Editing a minibinder against a DUF2513 domain protein

The target is the DUF2513 domain-containing protein from Inquilinus limosus.

Target sequence: MTADLQFDHFNAIALKVFALLYGAFPNPIDLDFDDLGLLHDDELPQTELAYNTTFWLEQNGLLTVTNYYNDRPREITEALEVRLSMQGLIALQEVPRSAPSGKTLGEQMVDVANADSRDTLQDKASGLVSGLLTAFRPR

Starting binder: PSKMTPEEAFEANKEAYKNGDEEALERLADIVLEDPDRYFYPMLTFLLEESPESFEAFRRVLAEKAQ

The two are predicted to dock like this:
């Protein structure tokens, strides 16, 4: 798998995870890594990409996970009781200067996820995720 | 460059990028493309810690080189 495709999937999965967390805040959620794929590319190991993305986000302090579970050998398939960190929530509440309606990053991610559109996701995910990561760790 | 291991080159170019060498981003993309399993997530961590505004720039450089 090329690194550019890995980056596209990172952005799509991260957007979906944050949309679910923002929409559920302050309640925790469970993530099913078999169901997070938004690009519908059967050539990629989407469960593994979803786990790796979620784990990276946790390791860098954007969310917390109480437990990871595997219901198949050698594959982590779920994250349980996932919550936004304080810093992740603060970043999602940022209203970017370019926001067309004054919406927060979190609201925009929810809108993109709810559109359920590959074209919308491909057009928006990298910019929204990059904006979130910039807001999380500003210069 | 043939004298450095990929690991040494990755560290050196991260340091160069921190010090303002914008061409180091292209060299980092080359390293990540050659061995993404080893360098993709460490590169994202570096960007988050040192230059979060460069996430989109790095993505574009990777995409251009992968053509």
């Amino acid at each position: 798998m090329t690194a550019d495709l890995q980056f596209d999937h990172f952005n799509a999965i991260a957007l979906k995870v944050f949309a679910l967390l923002y929409g559920a805040f302050p309640n925790p959620i469970d993530l099913d890594f078999d169901d997070l794929g938004l690009l519908h590319d059967d050539e990629l190991p989407q469960t593994e990409l979803a786990y790796n993305t979620t784990f990276w986000l946790e390791q860098n302090g954007l969310l917390t996970v109480t437990n990871y579970y595997n219901d198949r050998p050698r594959e982590i398939t779920e994250a349980l009781e996932v919550r936004l960190s304080m810093q992740g929530l603060i970043a999602l509440q940022e209203v970017p200067r370019s926001a067309p309606s004054g919406k927060t990053l979190g609201e925009q991610m929810v809108d993109v996820a709810n559109a359920d559109s590959r074209d919308t996701l491909q057009d928006k995910a990298s910019g929204l995720v990059s904006g979130l990561l910039t807001a999380f760790r500003p210069r | 460059p043939s004298k450095m291991t990929p690991e040494e080159a990755f560290e050196a170019n991260k340091e160069a990028y921190k010090n303002g060498d914008e061409e180091a981003l292209e060299r980092l993309a080359d390293i990540v493309l050659e061995d993404p399993d080893r360098y993709f997530y460490p590169m994202l961590t570096f960007l988050l810690e040192e230059s979060p505004e460069s996430f989109e720039a790095f993505r574009r450089v990777l995409a251009e080189k992968a053509q």

All structures and binding outcomes below are computed by a model, and none has been measured.

Trial 1. Following the binder edits E56R/R59Y, the complex is predicted to be much less stable. In the starting design, E56 hydrogen bonds to the target's S126, while R59 lies against the target's F7 and S126. The variant cannot be placed with confidence, so its contacts are unknown. Reversing a charge and adding a ring may both disturb this patch of helix 4, but their effects can't be separated.

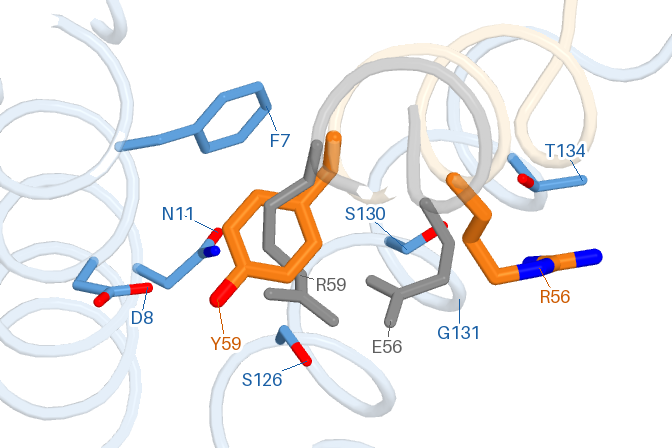
R59Y and E56R overlaid on the earlier pose near target F7, N11, S126 and S130, with old side chains gray, new ones orange and target residues blue. In every panel, a dashed line is a polar contact in that particular model; a bond that most other predictions lack is treated as absent in the text.

Trial 2. Relative to the best design so far, P52D/F58A seems to strongly disfavor complex formation in the model. P52 rests against the target's T134 and R137, with a backbone hydrogen bond to T134, and F58 meets the target's F7. No reliable pose emerges for the variant. Both edits remove a nonpolar ring from the interface, so lost packing is a plausible cause.

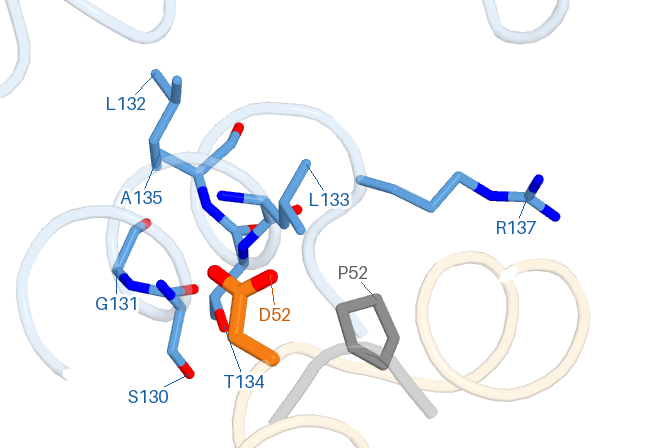
P52D overlaid on the earlier pose, near target L133, T134 and R137.

Trial 3. L44F/L62F is expected to weaken the complex greatly. L44 sits among the target's aromatic F7, F10 and W56, and L62 covers the target's A3 and F7. Phenylalanine keeps both sites hydrophobic, yet the model finds no convincing arrangement. My guess is that at least one ring fits poorly where a leucine did.

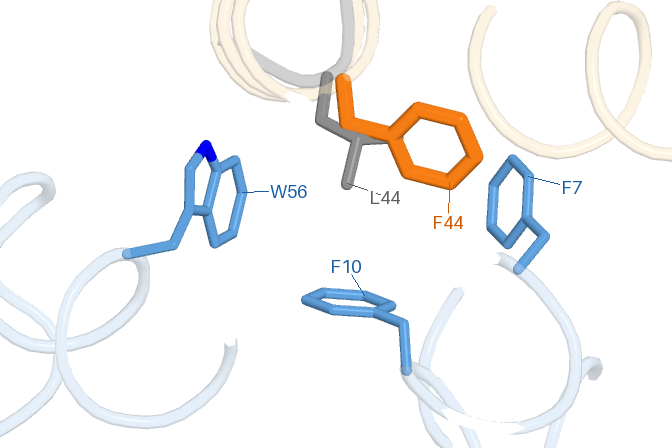
L44F overlaid on the earlier pose, among target F7, F10 and W56.

Trial 4. L44A/E49P appears highly detrimental to predicted binding. Alanine would leave a gap where L44 meets the target's aromatic cluster. E49 makes a backbone hydrogen bond to the target's R137, and a proline there could distort helix 3. Either might be responsible, and the variant's pose is too uncertain to tell us more.

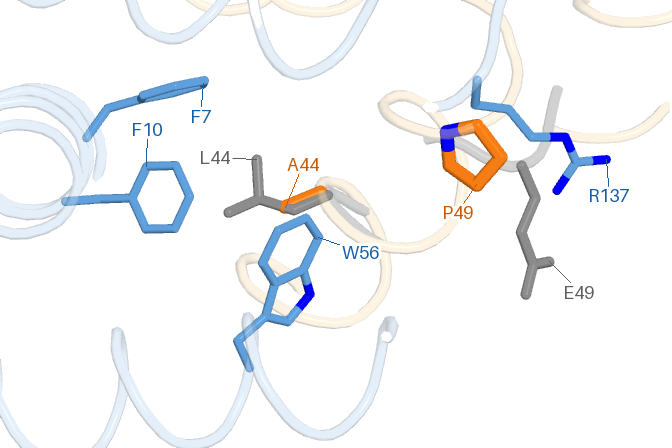
L44A and E49P overlaid on the earlier pose, with target F7, F10, W56 and R137.

Trial 5. Following P1S/E34A, the modelled complex is more stable, and this becomes the best design so far. Position 1 is at the binder's N terminus and position 34 is in helix 2. Neither makes a consistent contact with the target before or after the edits, so the contacts don't explain the gain. Both edits are carried forward.

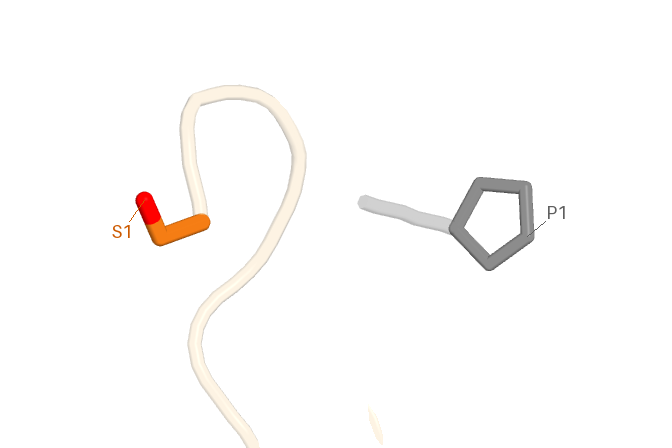
P1S with the old binder overlaid on the new pose, and no target residue near enough to draw.

Trial 6. Against the best design so far, T45E/P52E seems to make predicted complex formation far less favorable. T45 hydrogen bonds to the target's W56, and P52 nestles by the target's T134 and R137. Both compact residues become long, charged ones, and the model can no longer settle on a pose. As with P52D, an acid at 52 may be unwelcome, though a second edit again clouds the reading.

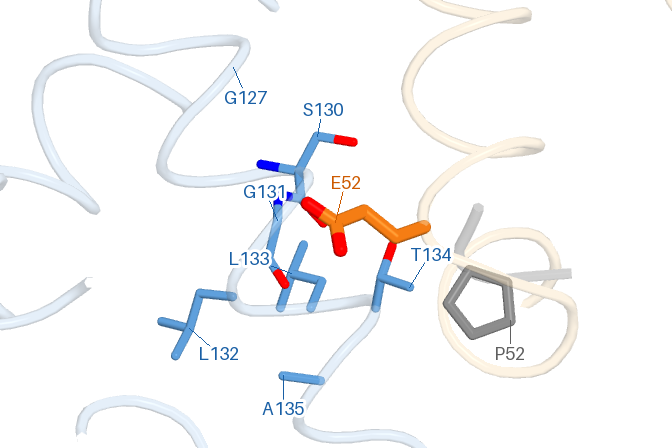
P52E overlaid on the earlier pose, near target S130, L133 and T134.

Trial 7. R59E is expected to strengthen the complex greatly, and it is kept. The arginine lies along the target's F7 and S126 and hydrogen bonds to S126. Glutamate retains the F7 contact and that bond, and adds a hydrogen bond to the target's N11. The binder's E56 meanwhile trades its bond to S126 for contact with the target's S130. A shorter side chain that bridges N11 and S126 probably suits this spot, even with the like charge of the target's D8 close by.

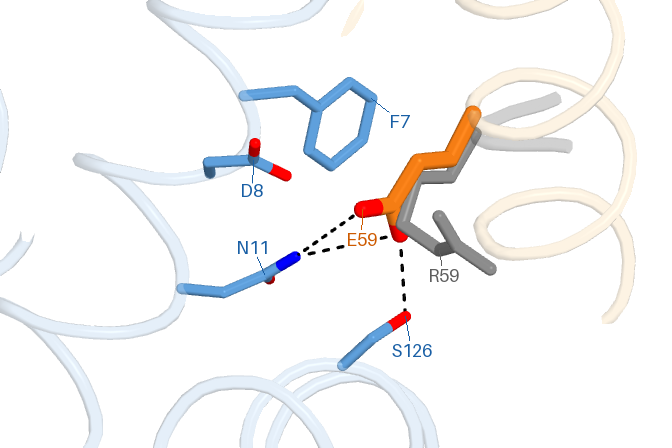
R59E with target F7, D8, N11 and S126.

Trial 8. Y41F/L62Q appears very harmful to binding in the prediction. Y41 lies against the target's N52 and W56, and F41 keeps those neighbors while also reaching the target's F10, L49 and T53. Q62 still meets the target's F7 but loses A3. A polar amide on that nonpolar surface is the likelier culprit, though the missing tyrosine hydroxyl could matter too. A wider spread of contacts is no guarantee of a better design.

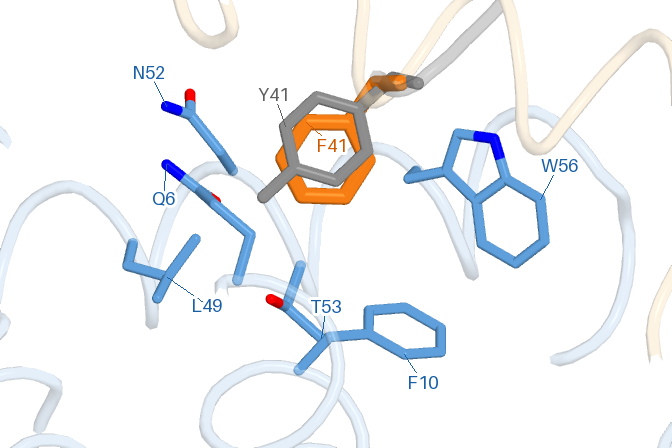
Y41F with target F10, L49, N52, T53 and W56.

Trial 9. Following D37L/E56Y, the computed complex is far less stable. D37, early in helix 3, only grazes the target's M1, and E56 rests on the target's S130. The variant has no trustworthy pose. Each edit swaps an acid for a larger, more hydrophobic residue, and either loss could be the one that counts.

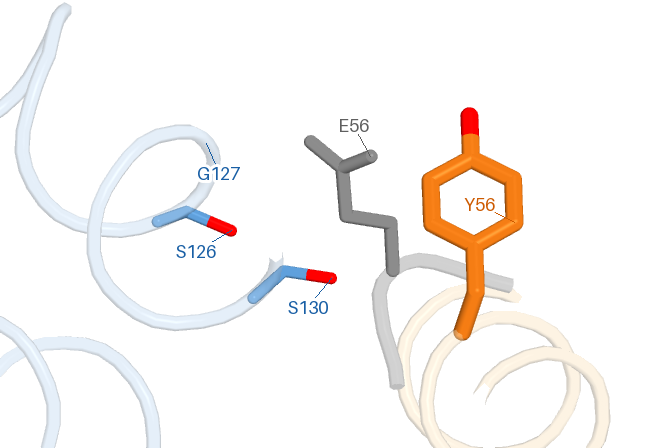
E56Y near target S126, G127 and S130.

Trial 10. Compared with the best design so far, V32E/E50Y seems to disfavor the modelled complex. E32 makes fuller contact with the target's A3 than valine does, but brings a charge up to a methyl group. Y50 loses the backbone hydrogen bond from E50 to the target's R139 and merely brushes that residue. The binder's Y41 also loses its backbone bond to the target's W56. Any of these changes might contribute.

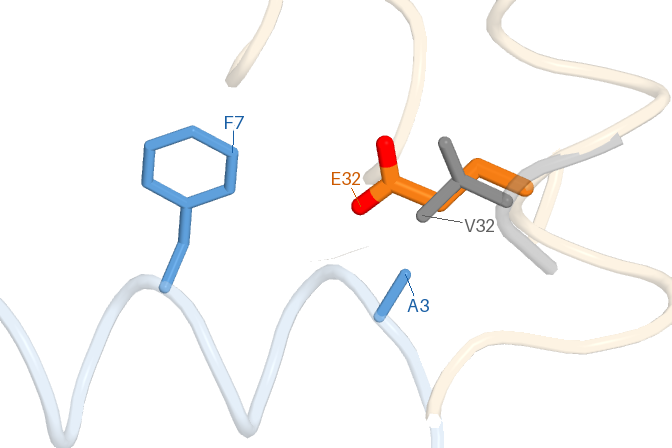
V32E with target A3 and F7.

Trial 11. D37N is expected to weaken the complex severely. The faint contact with the target's M1 disappears and the binder's P52 comes away from the target's R137, although E56 gains a hydrogen bond to the target's S130. Such small shifts hardly explain the size of the drop. Asparagine has nearly the same shape as aspartate, so the charge may matter, perhaps by stabilizing the start of helix 3. That would fit D37L too.

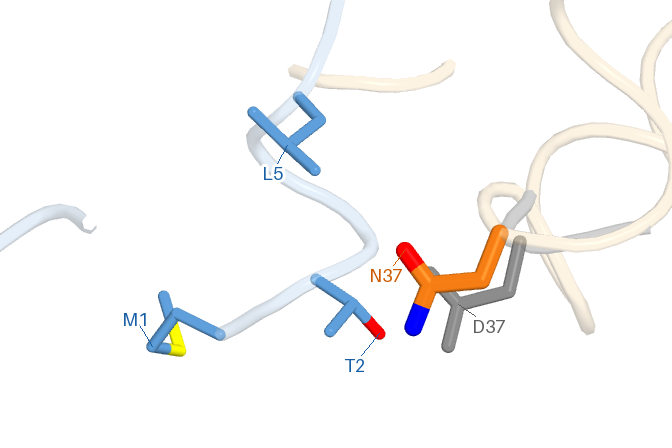
D37N near target M1, T2 and L5.

Trial 12. E56V appears strongly detrimental to computed binding. Glutamate sits against the target's S130, which valine only just reaches, and the binder's P52 again loses the target's R137. Valine cannot hydrogen bond through its side chain and is a poor helix former. Together with the arginine and tyrosine variants, this suggests that the serine-lined patch prefers an acid at 56.

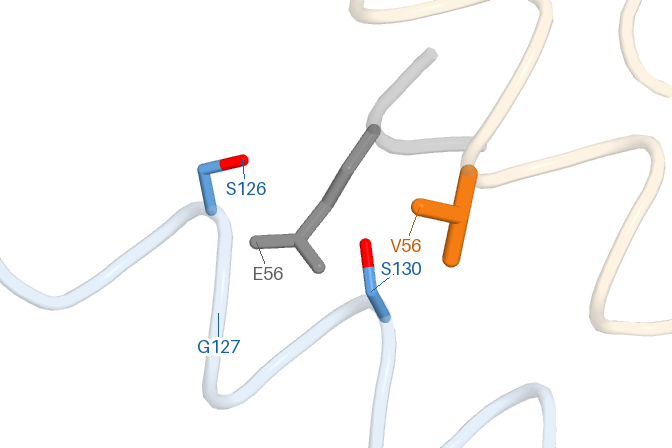
E56V with target S126, G127 and S130.

Trial 13. Following L33A/A63K, the complex is predicted to be more stable, and both edits join the best design so far. Position 33 only skims the target's A3, whether as leucine or alanine. A63 has marginal contact with the target's D4, whereas K63 forms a salt bridge with the target's D8. The binder's E56 also picks up a hydrogen bond to the target's S130. The lysine is an appealing explanation, since it could offset the repulsion between D8 and the binder's E59, but it is not tested alone.

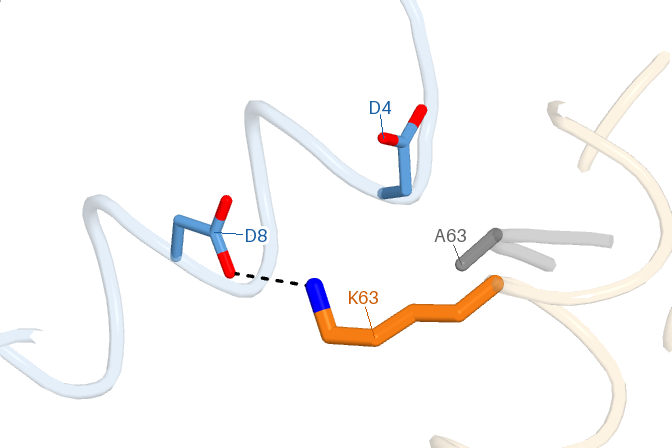
A63K with target D4 and D8.

Trial 14. Relative to the best design so far, T45S/L62F seems to disfavor the predicted complex heavily. S45 preserves the hydrogen bond to the target's W56, and F62 touches the target's A3 and F7 just as leucine does. Farther away, the binder's P52 loses its backbone bond to the target's T134. The larger ring may nudge helix 4 out of place, or the threonine methyl may be missed, but the local contacts show neither.

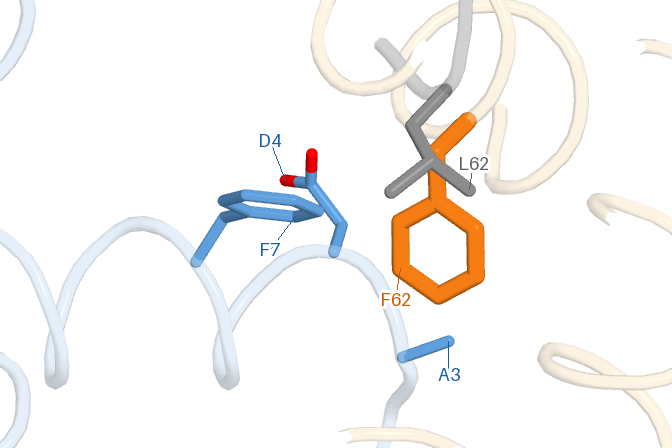
L62F with target A3, D4 and F7.

Trial 15. E53L/E56D is expected to leave the complex about unchanged, so neither edit is adopted. L53 settles against the target's T134, which E53 scarcely reaches. D56 holds the hydrogen bond to the target's S130 but gives up the packing of the longer glutamate. This fits the idea that a carboxylate is what matters at 56, although a gain at one site could be masking a loss at the other.

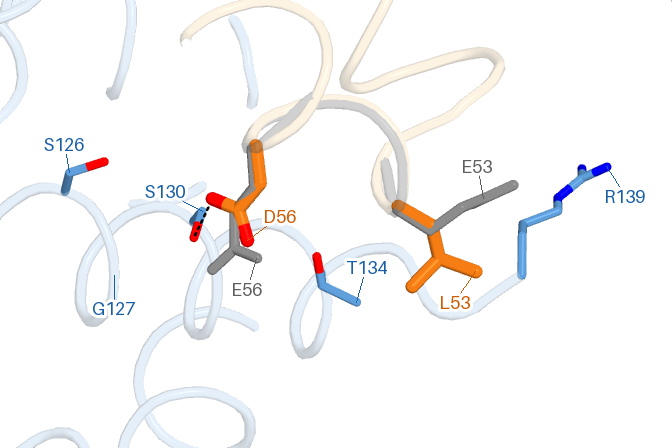
E56D and E53L with target S126, S130, T134 and R139.

Trial 16. E49K/L62F appears detrimental to modelled binding. Position 49 exchanges a glancing contact with the target's R139 for one with the target's N60, and F62 again stays on the target's A3 and F7. The binder's K63 and A66 gain contact with the target's D4 and A3 respectively, while its P36 loses A3 and its L48 loses the target's R137. This looks like a small reseating of the binder. Every variant with F62 has fared worse, though always alongside another edit.

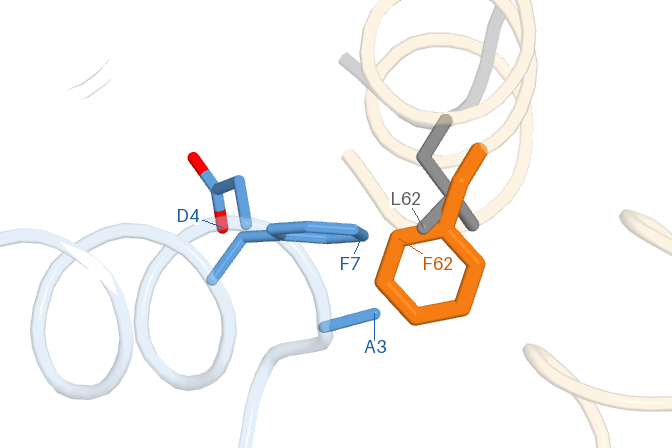
L62F in the E49K/L62F variant, beside target A3, D4 and F7.

Trial 17. Following L62E, the predicted complex is much less stable. Glutamate still reaches the target's A3 and F7, but the binder's P36 loses A3 and its P52 loses the backbone bond to the target's T134. Pressing a charge against a nonpolar surface, near the target's acidic D4, is probably costly. With the glutamine and phenylalanine variants, this points to a site that needs both hydrophobicity and the shape of leucine.

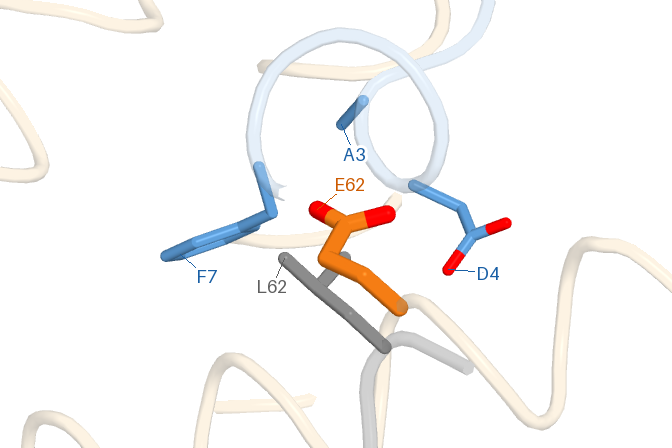
L62E with target A3, D4 and F7.

Trial 18. Measured against the best design so far in the model, L44V/L48I seems to disfavor complex formation sharply. L44 fills the space by the target's F7, F10 and W56, and L48 spans the target's W56, N60, L133, F136 and R137. The variant yields no dependable pose. Both replacements are hydrophobic, but they branch next to the backbone, which may spoil the fit or destabilize helix 3.

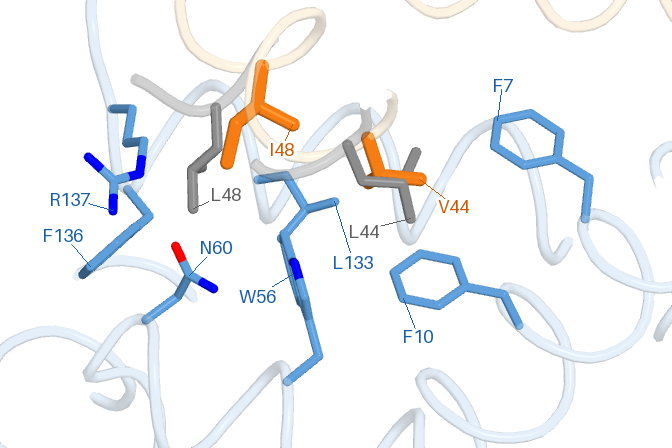
L48I and L44V overlaid on the earlier pose, with target F7, F10, W56, L133 and F136.

Trial 19. Y41S/L48N is expected to weaken the complex drastically. Serine removes the ring that lies against the target's N52 and W56, and asparagine puts a polar group into the largely hydrophobic site that L48 occupies. The model cannot position this variant with any assurance. Stripping nonpolar cover from around the target's W56 is the likely cause, with the share of each edit unknown.

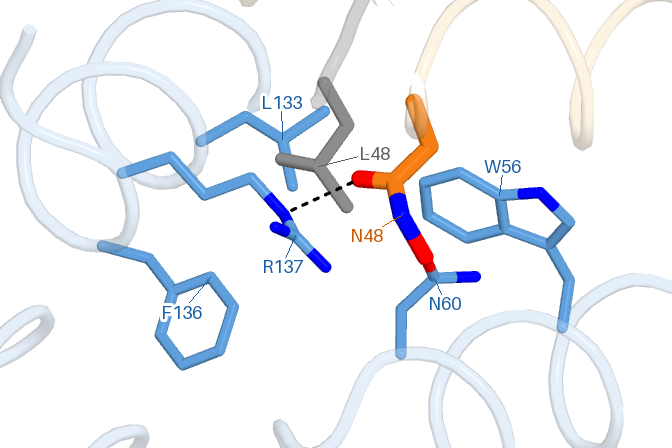
L48N overlaid on the earlier pose, with target W56, N60, L133, F136 and R137.

The overall best design comes from trial 13 and carries P1S/L33A/E34A/R59E/A63K. It is predicted to bind far better than the starting design, and its interface is modelled with confidence.

Final binder: SSKMTPEEAFEANKEAYKNGDEEALERLADIVAADPDRYFYPMLTFLLEESPESFEAFERVLKEKAQ

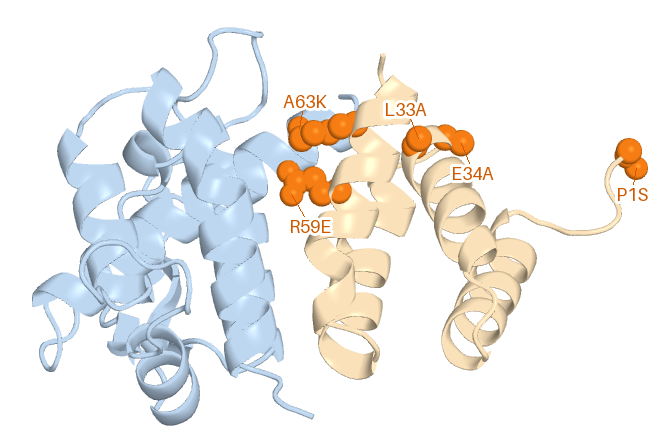
The whole final complex, with the target pale blue, the binder pale orange and the side chains that differ from the start as orange spheres.

For this target, the predictions favor a close-fitting hydrophobic core supplied by the binder's helices 3 and 4. L44 meets the target's F7, F10 and W56, L48 lies between the target's W56, L133 and F136, and L62 covers the target's A3 and F7. The binder's aromatic F40, Y41, F55 and F58 surround them, with T45 hydrogen bonded to the target's W56 and P52 seated by the target's T134 and R137. Most of the evidence here comes from paired edits, so it supports the core as a whole more firmly than any one residue.

Along the polar edge, the predictions favor glutamate at 59 to bridge the target's N11 and S126, an acid at 56 facing the target's S130, and probably lysine at 63 to pair with the target's D8. They also favor keeping the binder's D37, despite its slight contact. They argue against polar or charged residues in the core, larger, smaller or differently branched substitutes for its leucines, and removal of the acids at 37 and 56.